# Fitting a minibinder to a DUF433 protein

How can a small helical protein cover exposed hydrophobic side chains while satisfying the charges and hydroxyl groups around them? This site on a bacterial DUF433 domain-containing protein poses that problem. Its loops display leucine, valine, proline, phenylalanine and an arginine, while its helices add aspartates, serines and a tyrosine.

The target sequence is: MPQESVIVSDPEILGGTPCFRGTRVPVDSLIDYLEAGDSLDEFLDSFPSVDRSAAIAALEEAKALLTARR

The 78-residue starting binder is: SAMRELERLFEEMIDLDRQIRKVGTADKALVARLFSQLDSKMKEFIAIVEKHGINYYSDAFVMFRNAKELHERIQASQ

All structures and outcomes here are computed predictions, and no binding has been measured. Each step edits the working design, meaning the best variant so far, and is compared with it. Residues belong to the binder unless marked as the target's.

## Helix 3 and the adjoining loop

What does D59L do in helix 3? The variant is expected to be a much weaker binder. D59 rests against target V25, F47 and S49 and hydrogen bonds to that serine's backbone and side chain. Leucine cannot make these bonds, which may be why no reliable pose emerges.

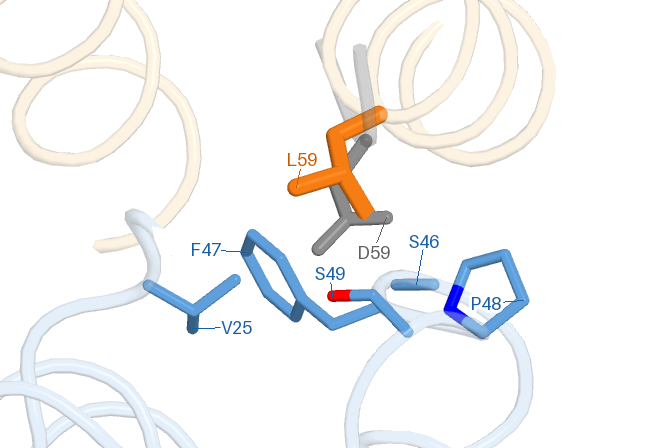
D59L is overlaid on the earlier pose near target V25, F47 and S49, with the old side chain gray, the new one orange and target residues blue. The close-ups each come from a single predicted structure, whose polar contacts are dashed; only those that persist from model to model count as bonds in the text.

How does N66Y fare farther along the helix? The modelled interface deteriorates sharply. N66 hydrogen bonds to target S46 and the backbone of target D45, whereas the tyrosine variant cannot be placed with confidence. The ring is probably too bulky for this polar contact.

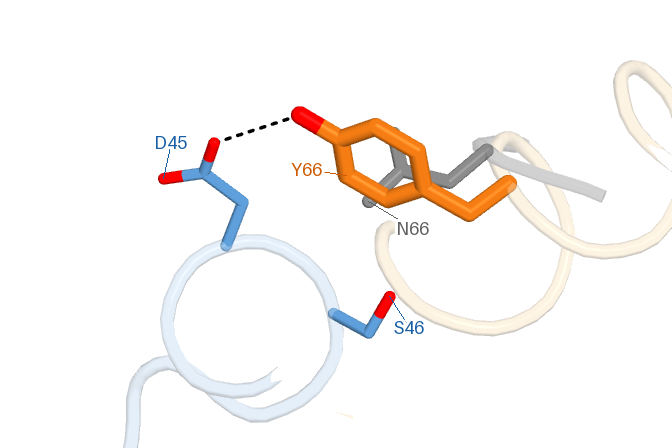
N66Y is shown beside target D45 and S46.

What follows from Y57P, in the loop before helix 3? It is computed to be highly favorable and joins the working design. Y57 has no consistent partner, but P57 lies against target R24. Proline also restricts the backbone, so it may hold the loop in a suitable shape.

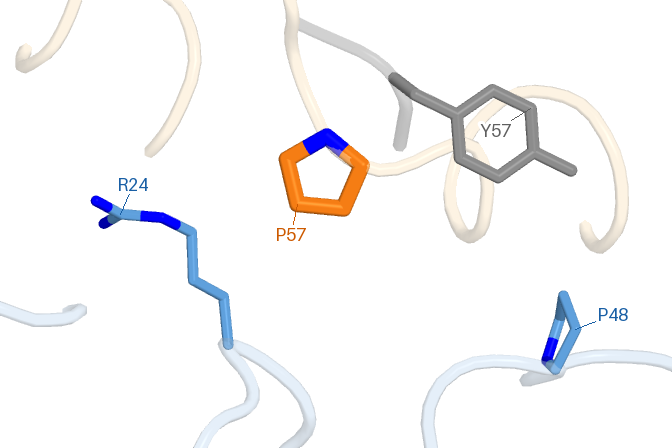
Y57P appears with target R24 and P48.

## Along helix 1

What is the effect of R21M? Much weaker binding is predicted. R21 lies against target Y33, hydrogen bonds to it and forms a salt bridge with target D38. Methionine offers a long, flexible chain but neither polar interaction, a likely reason that the pose becomes uncertain.

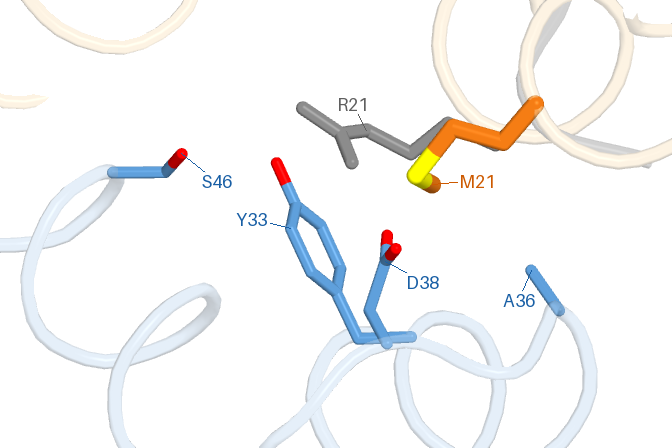
R21M is drawn with target Y33, A36 and D38.

How do E11L and K22I perform together? The modelled interface improves, and both edits are carried forward. E11 touches target L14 and hydrogen bonds to target T17, while L11 keeps only the first contact. Position 22 just grazes target A36 before and after. Pairing two leucines plausibly helps, but neither edit is tested alone.

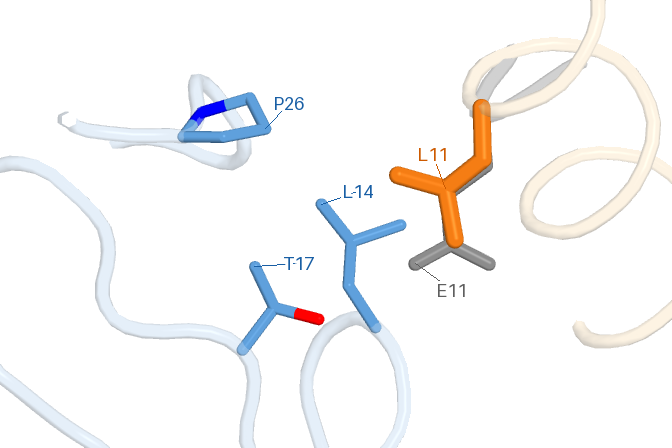
E11L is shown among target L14, T17 and P26.

What happens with R21A? The edit is computed to be strongly unfavorable, and no dependable pose remains. Alanine is too short to reproduce the contacts with target Y33 and D38. Since methionine also does poorly, arginine's charged, hydrogen-bonding tip seems to be what counts.

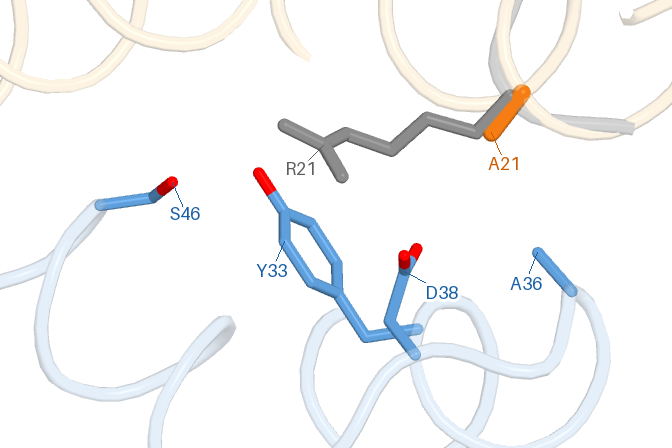
R21A is superimposed on the earlier pose near target Y33 and D38.

## Across the two contact helices

Where does combining E7D and D59E lead? The result is expected to be a weaker binder, so neither edit is kept. D7 preserves the contacts with target L14 and R24, and E59 retains aspartate's contacts while adding target P48. Elsewhere, I14 leaves target F47, and M63 loses its backbone hydrogen bond to target S46. The altered side-chain lengths may shift the binder, though this step cannot separate their effects.

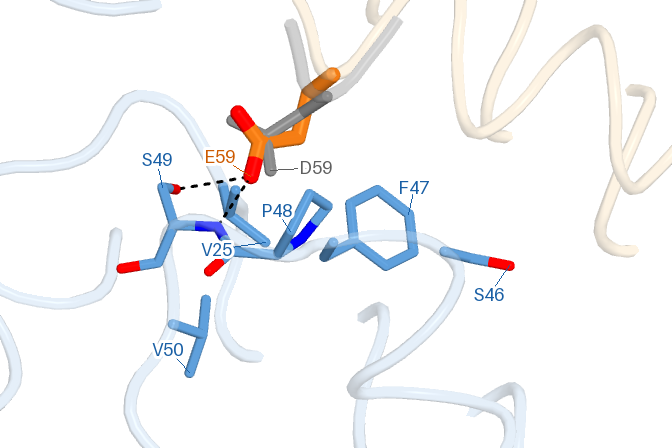
D59E appears with target V25, F47, P48 and S49.

What does N66F do to helix 3's contacts? The modelled interface deteriorates greatly. Phenylalanine lies against target D45 and S46, but asparagine's hydrogen bonds to them are gone. As with tyrosine, a ring appears to be a poor substitute for a compact polar group.

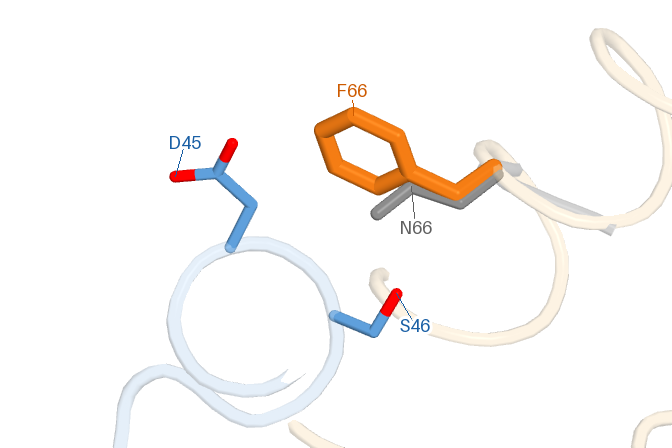
N66F is drawn beside target D45 and S46.

And N66D? It is computed to be unfavorable, though less severely. D66 touches target S46 and hydrogen bonds to its side chain and backbone, but the bond to the backbone of target D45 disappears. Aspartate lacks the amide's hydrogen bond donor and puts a negative charge near an acidic residue, and either could account for the loss.

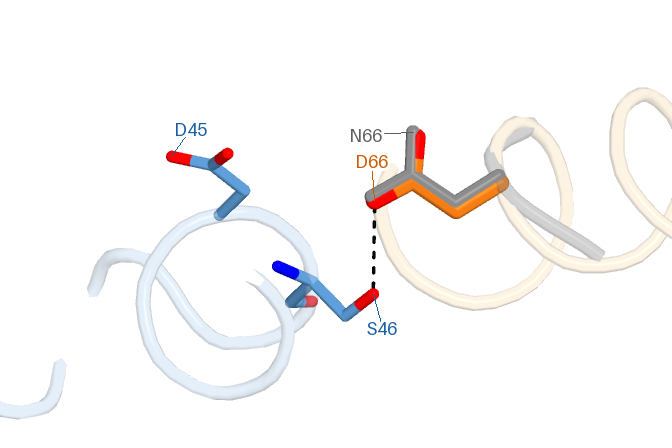
N66D is shown with target D45 and S46.

How does F10G in helix 1 turn out? A weaker binder is expected. F10 only brushes target R24 and F47 in the working design, and glycine makes no lasting contact. Such light contacts explain little, so glycine's tendency to destabilize helices may contribute.

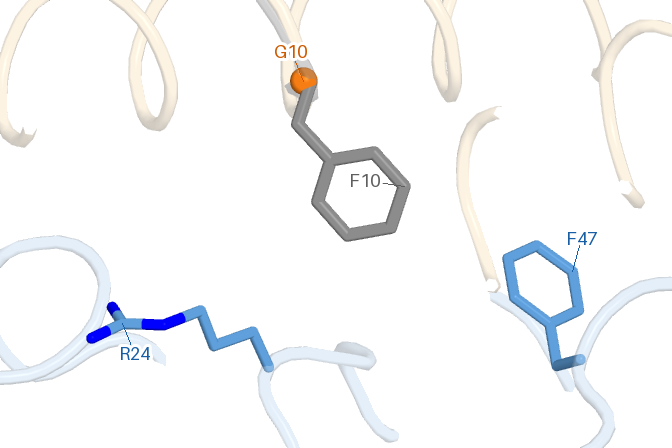
F10G appears near target R24 and F47.

What comes of V62L with M63S, both in helix 3? The pair is computed to be very unfavorable, leaving the binder's placement unresolved. V62 normally sits against target S46 and P48, while M63 covers target F47 and bonds backbone to backbone with target S46. Leucine could crowd the first spot, or serine could leave the second underfilled.

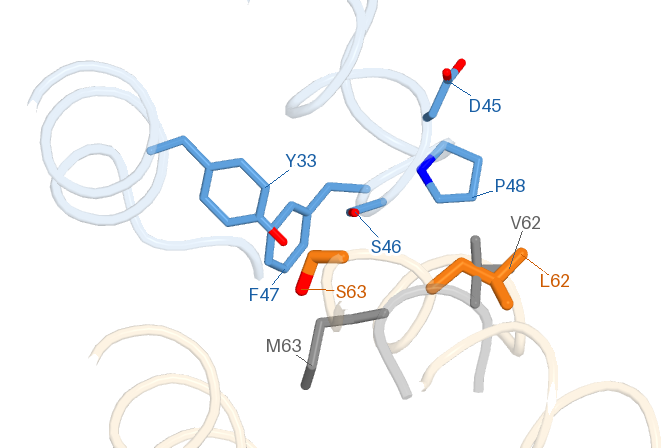
V62L and M63S are overlaid on the earlier pose beside target S46, F47 and P48.

What if D59F accompanies V62N? This variant is expected to be a far weaker binder, and it has no trustworthy pose. Phenylalanine cannot supply the hydrogen bonds to target S49, and asparagine puts a polar group where valine meets target P48. Either edit, or both, could be responsible.

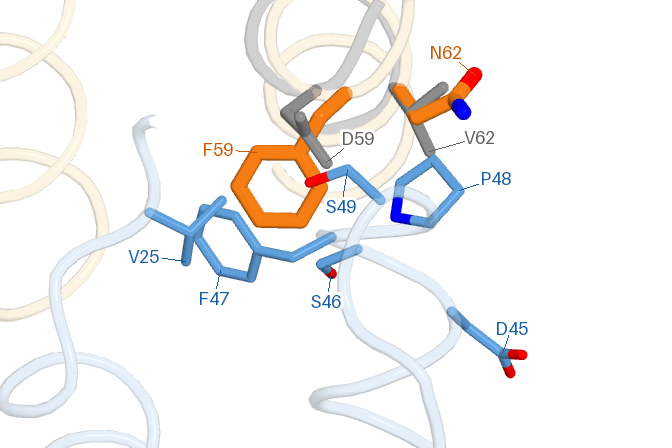
D59F and V62N are laid onto the earlier pose near target F47, P48 and S49.

How does helix 1 respond to E7K and I14K? The modelled interface deteriorates severely, with no clear docking position. E7 forms a salt bridge with target R24 and hydrogen bonds to the backbone of target L14, while I14 nestles against target P26 and F47. Repulsion from the arginine and burial of a charge are both plausible causes.

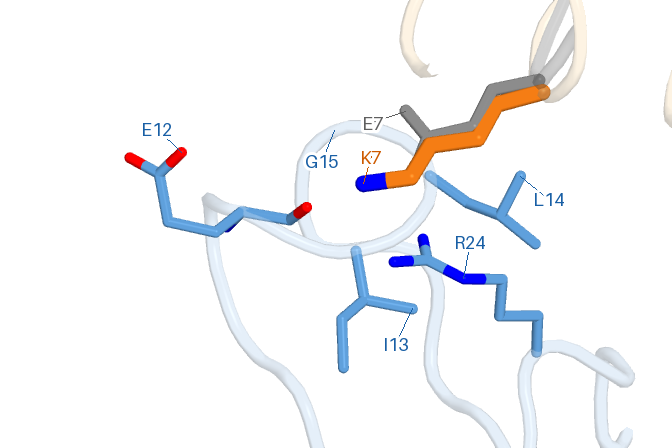
E7K is superimposed on the earlier pose near target L14 and R24.

What does M63N do on its own? It is computed to be strongly unfavorable. N63 still touches target F47, but the backbone hydrogen bond to target S46 is lost. Methionine's long nonpolar side chain may seat helix 3 so that the backbones can meet, a role that serine would also fill poorly.

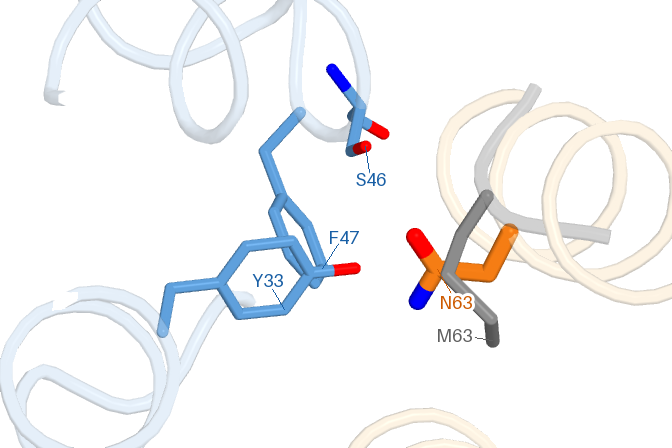
M63N is shown with target Y33, S46 and F47.

## Around target R24 and S49

How does E7D fare alone? The variant is expected to be a stronger binder and becomes the working design. Like glutamate, D7 touches target L14, hydrogen bonds to its backbone and pairs with target R24. M3 now also meets that arginine, perhaps because the shorter acid draws it closer. This points to D59E as the likely liability in the earlier pair.

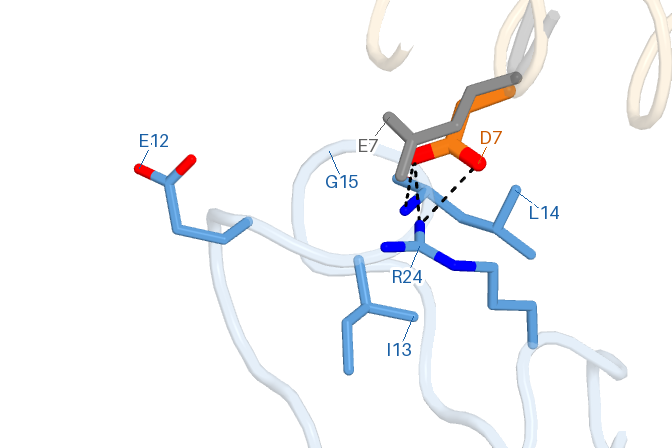
E7D appears beside target I13, L14 and R24.

What results from the loop edit Y56D? The modelled interface deteriorates markedly. Y56 leans on target R24 in the working design, whereas D56 finds no stable partner and P57 also loses that arginine. An opposite charge does not guarantee a salt bridge, and here the ring's broad surface seems more useful.

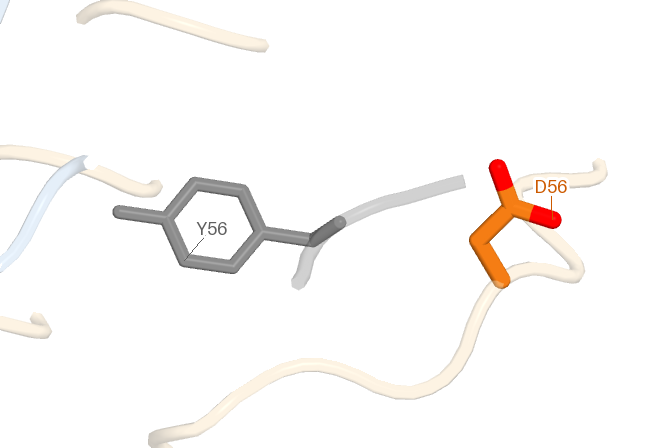
Y56D is shown with the old binder laid onto the new pose and no target residues drawn.

What does D59T change? It is computed to be unfavorable. T59 keeps contact with target F47 and a hydrogen bond to target S49, but loses the bond to that serine's backbone and the packing against target V25 and S49. F10 also parts from target F47, and M63 loses its backbone bond to target S46. A hydroxyl apparently replaces only part of what the carboxylate does.

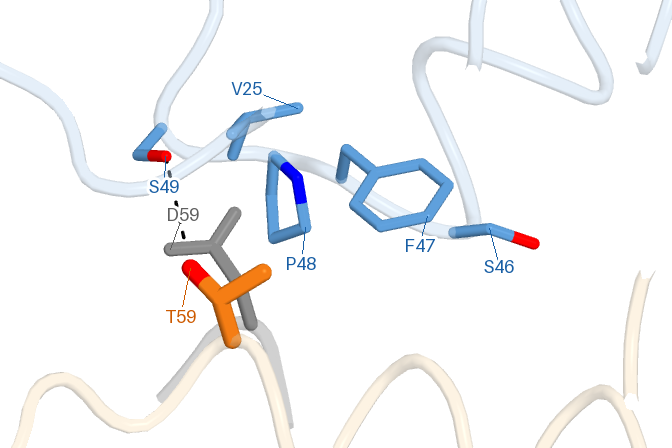
D59T is drawn with target V25, F47 and S49.

## The interface as a whole

The best design carries E7D, E11L, K22I and Y57P. It has a confidently modelled interface and is expected to be a much stronger binder than the start.

Its sequence is: SAMRELDRLFLEMIDLDRQIRIVGTADKALVARLFSQLDSKMKEFIAIVEKHGINYPSDAFVMFRNAKELHERIQASQ

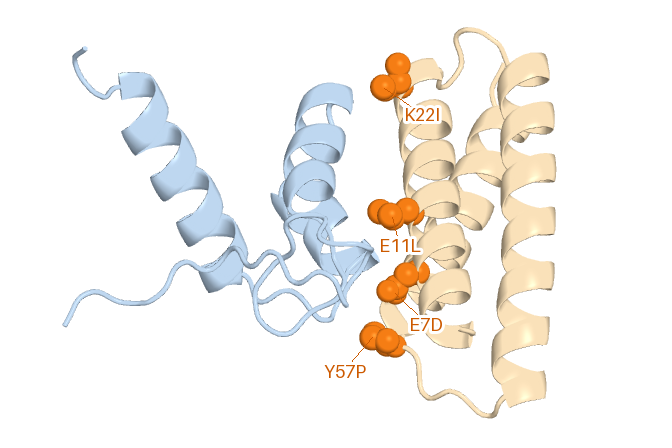
The whole final complex is shown with the target pale blue, the binder pale orange and side chains that differ from the start as orange spheres.

Around target R24, the predictions favor a short acid at binder position 7, tyrosine at 56 and proline at 57. Target Y33 and D38 are best served by arginine at 21. Along the target stretch from D45 to S49, the preference is for compact polar groups, with aspartate at 59 and asparagine at 66.

Between these anchors, the favored surface is nonpolar. F10, I14 and M63 surround target F47, V62 meets target P48, and L11 meets target L14. The evidence for positions 11, 14 and 62, as for 22, comes only from paired edits.

The predictions argue against trading the polar anchors for hydrophobic groups, lengthening the acid at 59, or placing a ring or an acid at 66. They also discourage glycine at 10, aspartate at 56 and a short polar side chain at 63.